# Supplementary Note: Mutations in a Minibinder against Mesoplasma TsaE

The target was tRNA threonylcarbamoyladenosine biosynthesis protein TsaE from Mesoplasma.

Target sequence: MVKSKLLLNQELLSQKQSKKKQLNQLQNQQLKNQRLIKMRKEVELASLEDTKKLAKELVKLAKPGVFFLMSGYLGAGKTTLTKSLLKELGVEESVTSPTFVIMNQYDNGSLNINHMDAYRLTKNDDLYLYLETPEQDFNIIEWYDNVDFDYDNYKNYKINITKTGDTTRLVTIESRD

Starting binder sequence: MKDKFKVIKVEVLIEAKDKEEARKKVEEEARRLAKELGLSDDVRVMIRRKGERNGKVLFQIIFADPKEE

The structures and binding effects given here are plausible, but all were computed and none was measured.

## The strand 1 and strand 2 edges

When F5N/V7I/R44M was applied to the starting design, the first baseline, predicted binding stayed about flat. In strand 1, binder Phe5 had rested on the target's Asn124 and Asp125; Asn5 instead hydrogen-bonded to target Asp125 and Tyr130. Binder residue 7 moved its contact from target Leu129 to Tyr130. In strand 2, Arg44 had paired with target Asp125 while sitting near the like-charged Arg120. Met44 gave up that salt bridge but still covered target Ile102 and Leu121, perhaps because its side chain is also long and largely nonpolar. The baseline was kept.

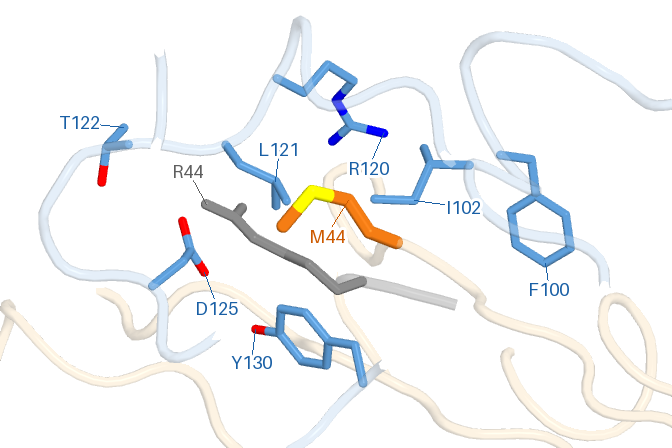
Close-up of R44M, with the old side chain in gray, the new one in orange, and the target's Phe100, Ile102, Arg120, Leu121, Thr122, Asp125 and Tyr130 in blue. The close-ups each come from a single predicted structure, whose polar contacts are dashed; a bond that most other predictions lack is treated as absent in the text.

As a result of V43Q/V45W/R48Y, predicted affinity toward the target was lost by a wide margin. In the baseline, Val43 made a backbone hydrogen bond to target Arg120, Val45 lay against target Phe100 and Val101, and Arg48 formed a salt bridge with target Glu132. The model did not settle on a reliable placement for this mutant, so its new contacts could not be read. One inference is that tyrosine, lacking a positive charge, could not replace Arg48 opposite Glu132. The three mutations were not separated, and none was carried forward.

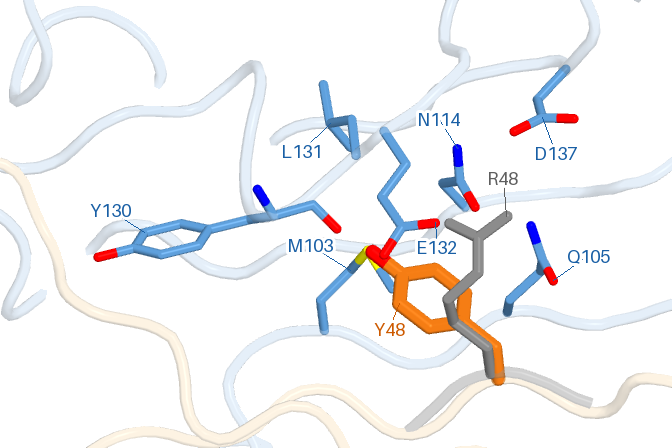
Close-up of R48Y, laid onto the earlier design's pose, with the target's Met103, Gln105, Asn114, Tyr130, Leu131, Glu132 and Asp137.

## Helix 1 beside Phe100 and Val101

Grafting A30L/D42N onto the baseline greatly loosened its predicted grip on the target. Ala30, on helix 1, had only grazed target Phe100, whereas Leu30 rested fully against it. Asp42, in the loop before strand 2, had lightly touched target Arg120; Asn42 held no steady contact. The whole binder also shifted, and the salt bridges from binder Lys9 to target Glu132 and from binder Arg23 to target Glu93 disappeared. The larger leucine may have forced the shift, but D42N was present too. The baseline stood.

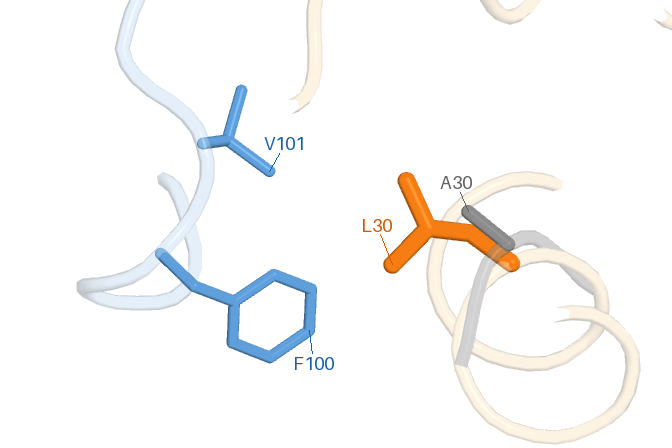
Close-up of A30L, with the old binder laid onto the new pose, beside the target's Phe100 and Val101.

The call for E27S/R48D was that predicted binding went far down. On helix 1, Glu27 had covered target Val101, which the shorter Ser27 scarcely reached. In strand 2, Arg48 had bridged to target Glu132 and hydrogen-bonded to the backbone of target Leu131; Asp48 kept only its contact with target Gln105. A likely reason is that aspartate placed a negative charge near Glu132, though E27S was not tested apart from it. Neither mutation was kept.

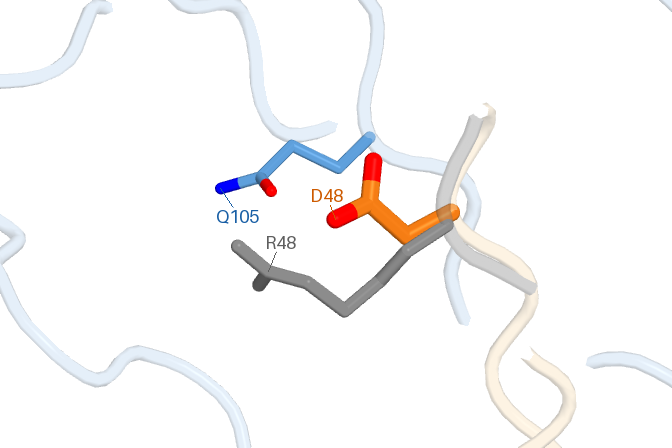
Close-up of R48D, with the old binder laid onto the new pose, beside the target's Gln105.

## The strand 2 core

When R44S/M46L was applied to the baseline, predicted binding fell sharply. Arg44 had lain across target Ile102, Leu121 and Tyr130 and paired with Asp125, while Met46 had covered target Ile102, Met103 and Tyr130. No dependable pose emerged for the mutant, so the replacement contacts are unknown. Serine is probably too small to cover what Arg44 covered, but the share due to M46L remained open. The baseline was unchanged.

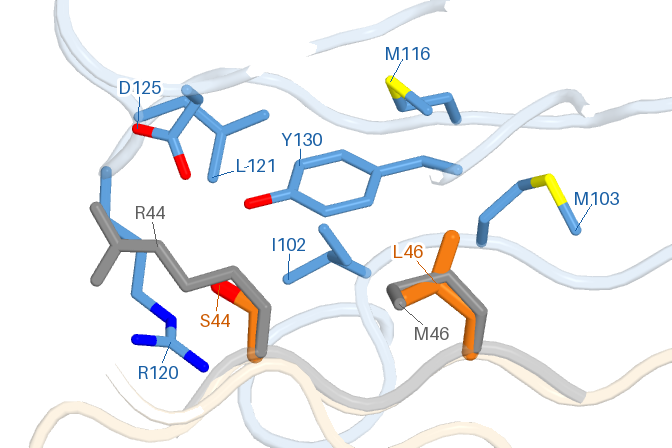
Close-up of R44S/M46L, laid onto the earlier design's pose, with the target's Ile102, Met103, Met116, Arg120, Leu121, Asp125 and Tyr130.

## The charged rim around Glu132 and Glu93

As a result of E27N/Q60R, predicted affinity toward the target was gained. Asn27 touched target Val101 and Asn104 only lightly, less than Glu27 had covered. In strand 3, Gln60 had merely brushed target Glu132, while Arg60 formed a salt bridge with it. Binder Arg48 also gained a salt bridge with target Asp137. The added positive charge on this acidic rim is a reasonable explanation, although the two mutations were not isolated. Both were carried forward in a new baseline.

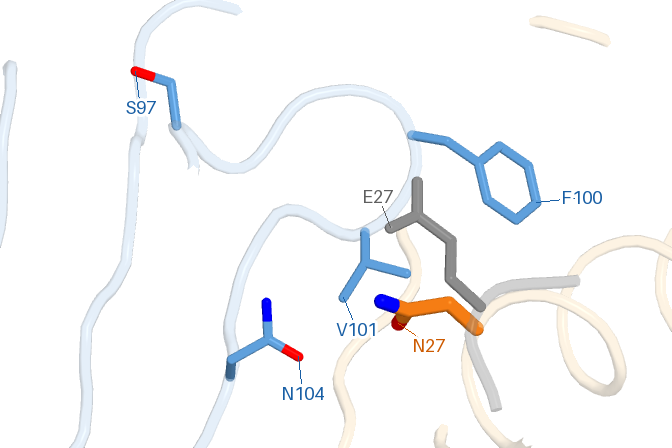
Close-up of E27N, with the target's Ser97, Phe100, Val101 and Asn104.

Grafting K9R/K19F onto the baseline loosened its predicted grip on the target. Arg9, in strand 1, kept the salt bridge to target Glu132 that Lys9 had made. On helix 1, Lys19 had rested on target Glu93 and hydrogen-bonded to the backbone of target Asp107; Phe19 kept only the first contact. Phenylalanine offers neither a charge for Glu93 nor a polar group for that hydrogen bond, which may explain the loss. The baseline was retained.

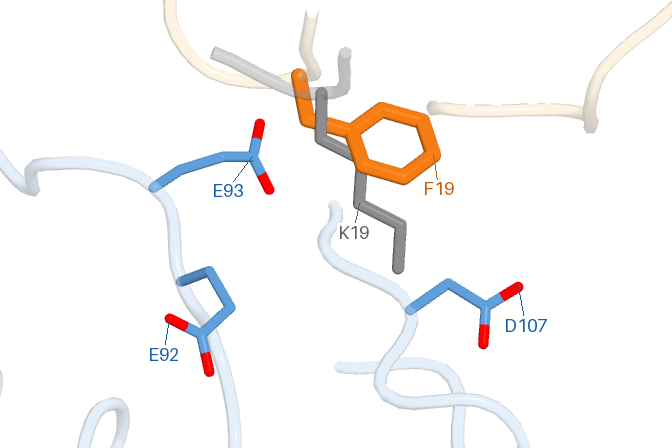
Close-up of K19F, with the target's Glu92, Glu93 and Asp107.

The call for E20K/R31L/R49P was that predicted binding went up. On helix 1, Glu20 had hydrogen-bonded to target Ser94; Lys20 lay instead against target Glu93 and Val95. Residue 31 stayed on target Phe100 as either arginine or leucine. In strand 2, Arg49 had made a backbone hydrogen bond to target Gln105 and a salt bridge with Asp107, whereas Pro49 simply rested on Gln105. Contacts were both won and lost, so they did not explain the gain, and no single mutation could be credited. All three joined the baseline.

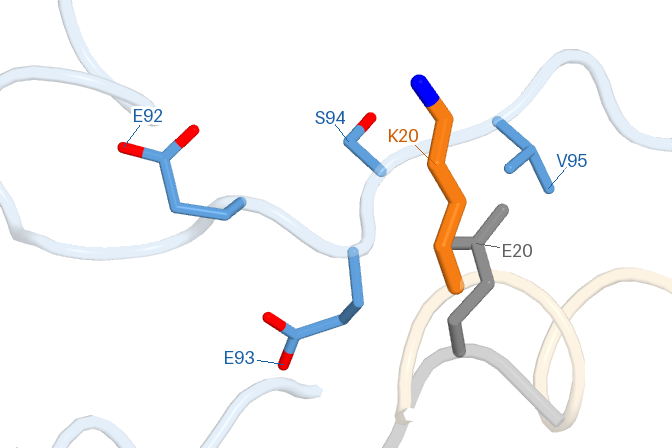
Close-up of E20K, with the target's Glu92, Glu93, Ser94 and Val95.

## Strands 2 and 3 against Leu129 and Tyr130

When K4H/M46F was applied to the baseline, predicted binding dropped steeply. His4, near the binder's start, sat more firmly on target Asn124 than Lys4 had. Phe46 kept Met46's contacts with target Ile102, Met103 and Tyr130 and added Met116. Around it, however, binder Val43 lost target Phe100 and binder Arg44 lost Tyr130. The bulkier aromatic ring may have disturbed these neighbors, though K4H was not ruled out. The baseline remained.

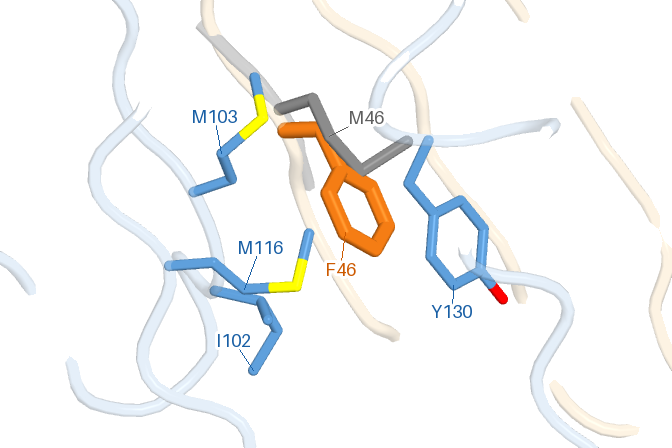
Close-up of M46F, with the target's Ile102, Met103, Met116 and Tyr130.

As a result of V43I/R48T/A64M, predicted affinity toward the target was lost. Ile43 preserved both the contact with target Phe100 and the backbone hydrogen bond to Arg120. In strand 3, Met64 covered target Leu129 and Tyr130 more fully than Ala64. Thr48, by contrast, touched only target Gln105, without Arg48's salt bridge to Glu132 or its hydrogen bonds to the target backbone. Losing that positive charge is the likeliest reason, but the mutations came together. None was adopted.

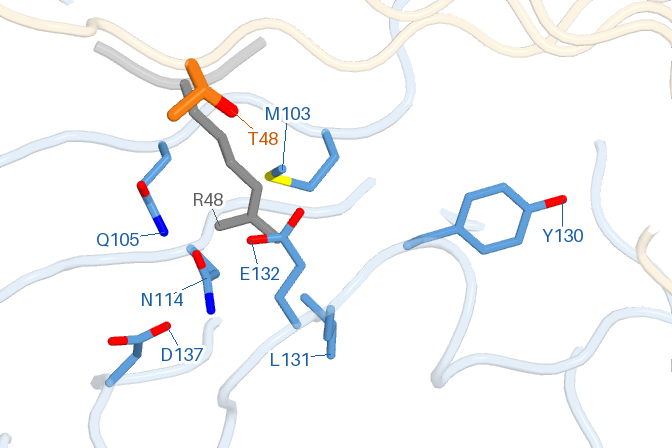
Close-up of R48T, with the target's Met103, Gln105, Asn114, Tyr130, Leu131, Glu132 and Asp137.

Grafting P49K/A64L onto the baseline greatly loosened its predicted grip on the target. Pro49 had rested on target Gln105; Lys49 only skimmed Gln105 and Asp107. Leu64 covered target Leu129 and Tyr130 well, yet binder Val7 lost its contact with Leu129 and binder Met46 lost Ile102. These changes did not account for so large a drop, nor did they show which mutation mattered more. The baseline was kept.

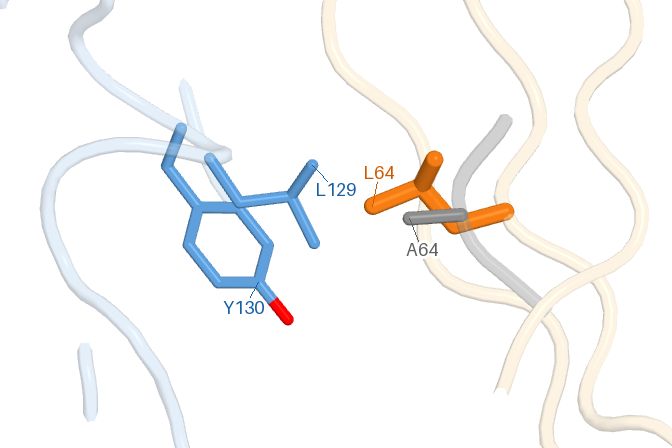
Close-up of A64L, with the target's Leu129 and Tyr130.

## Helix 1 and strand 2 together

The call for K20E/A30I was that predicted binding stayed about flat. Glu20 still lay against target Glu93 and Val95, as Lys20 had, despite now sharing Glu93's negative charge. Ile30 rested on target Phe100, which Ala30 had barely met. That extra nonpolar contact might have offset the less favorable charge, but neither mutation was tried alone. The baseline did not change.

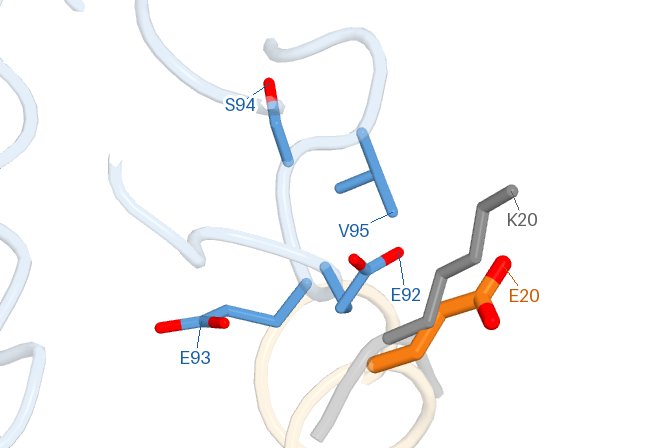
Close-up of K20E, with the target's Glu92, Glu93, Ser94 and Val95.

When R44N/R48Q was applied to the baseline, predicted binding went down. Asn44 hydrogen-bonded to target Arg120 and Tyr130, but lost the contact with Leu121 and the salt bridge with Asp125. Gln48 kept target Gln105 while losing the salt bridge with Glu132 and the hydrogen bonds to the backbone of Tyr130 and Leu131. Both replacements were shorter and uncharged, which probably weakened this edge, in shares that could not be divided. The baseline held.

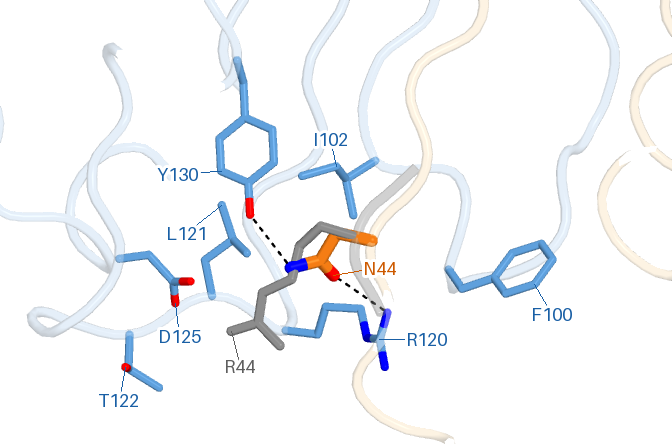
Close-up of R44N, with the target's Phe100, Ile102, Arg120, Leu121, Thr122, Asp125 and Tyr130.

As a result of K9N/R23L, predicted affinity toward the target was lost. Lys9 had only a slight contact with target Glu132, and Asn9 had no lasting one. On helix 1, Leu23 still covered target Glu93 and Tyr106 and added Val95, but could not make Arg23's hydrogen bond to the backbone of Gln105. Leucine's lack of charge and polarity suits this spot poorly, a probable but unisolated cause. Neither mutation was carried on.

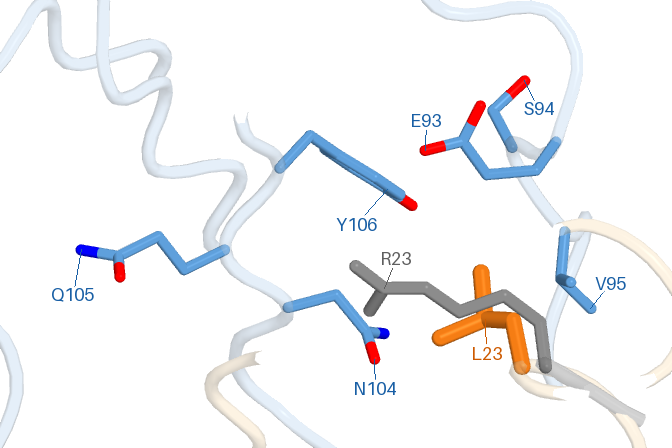
Close-up of R23L, with the target's Glu93, Ser94, Val95, Asn104, Gln105 and Tyr106.

Grafting L31R/I62T onto the baseline left its predicted grip on the target about unchanged. Arg31 rested on target Phe100 just as Leu31 had, plausibly because arginine's long carbon chain can also lie against an aromatic ring. In strand 3, both Ile62 and Thr62 made only marginal contact with target Glu132. The baseline stayed as it was.

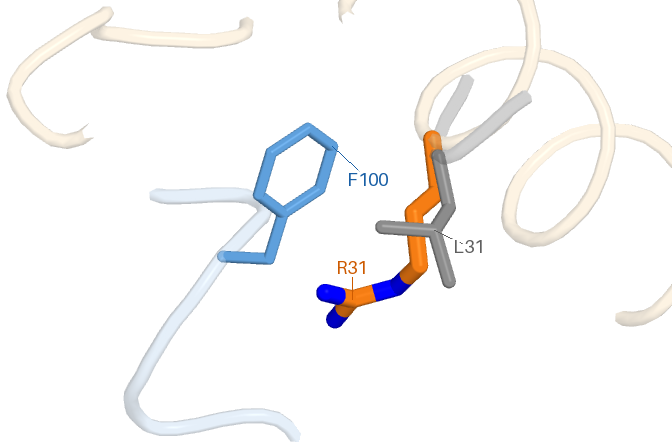
Close-up of L31R, with the target's Phe100.

## The final design

The best design was therefore the starting binder with E20K/E27N/R31L/R49P/Q60R, which was predicted to bind better than the start.

Final binder sequence: MKDKFKVIKVEVLIEAKDKKEARKKVNEEALRLAKELGLSDDVRVMIRPKGERNGKVLFRIIFADPKEE

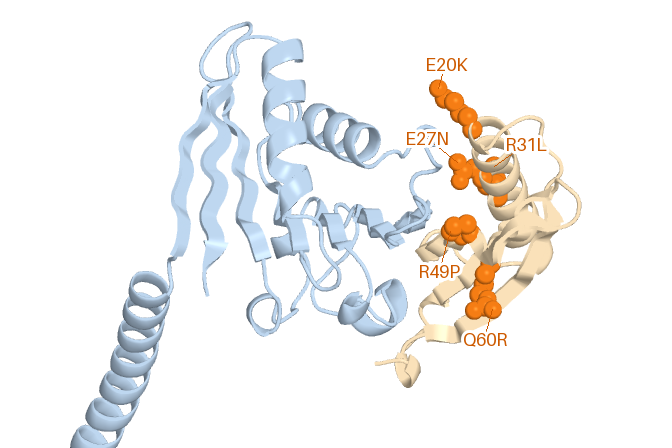
The whole final complex, with the target in pale blue, the binder in pale orange, and the side chains that differ from the start as orange spheres.

## What this target wants from a binder

The predictions favor a strand 2 that lies along the target's Phe100–Gln105 stretch. Binder position 48 carries the most consistent lesson: arginine suits target Glu132, and tyrosine, aspartate, threonine and glutamine all appeared in mutants predicted to be weaker. Position 44 seems to need a long side chain: methionine appeared in a mutant that held level, serine and asparagine in weaker ones. Methionine is favored at position 46, where both leucine and phenylalanine accompanied large losses. Each of these changes had partners, so the individual effects remain uncertain.

On helix 1, the predictions favor keeping Lys19 and Arg23 near target Glu93, and a side chain at position 31 that can cover Phe100, whether leucine or arginine. Position 20 tolerated either charge in the final context. Position 30 is less settled, since leucine came with a shifted pose and isoleucine did not. Arginine at position 60 is a promising partner for Glu132, though it was tested only alongside E27N.

What the predictions advise against is removing positive charge opposite Glu132 or shortening the side chains of strand 2. They also caution that more contact is not always better: larger residues at positions 46 and 64 touched more of the target, yet the mutants carrying them were predicted to bind less well.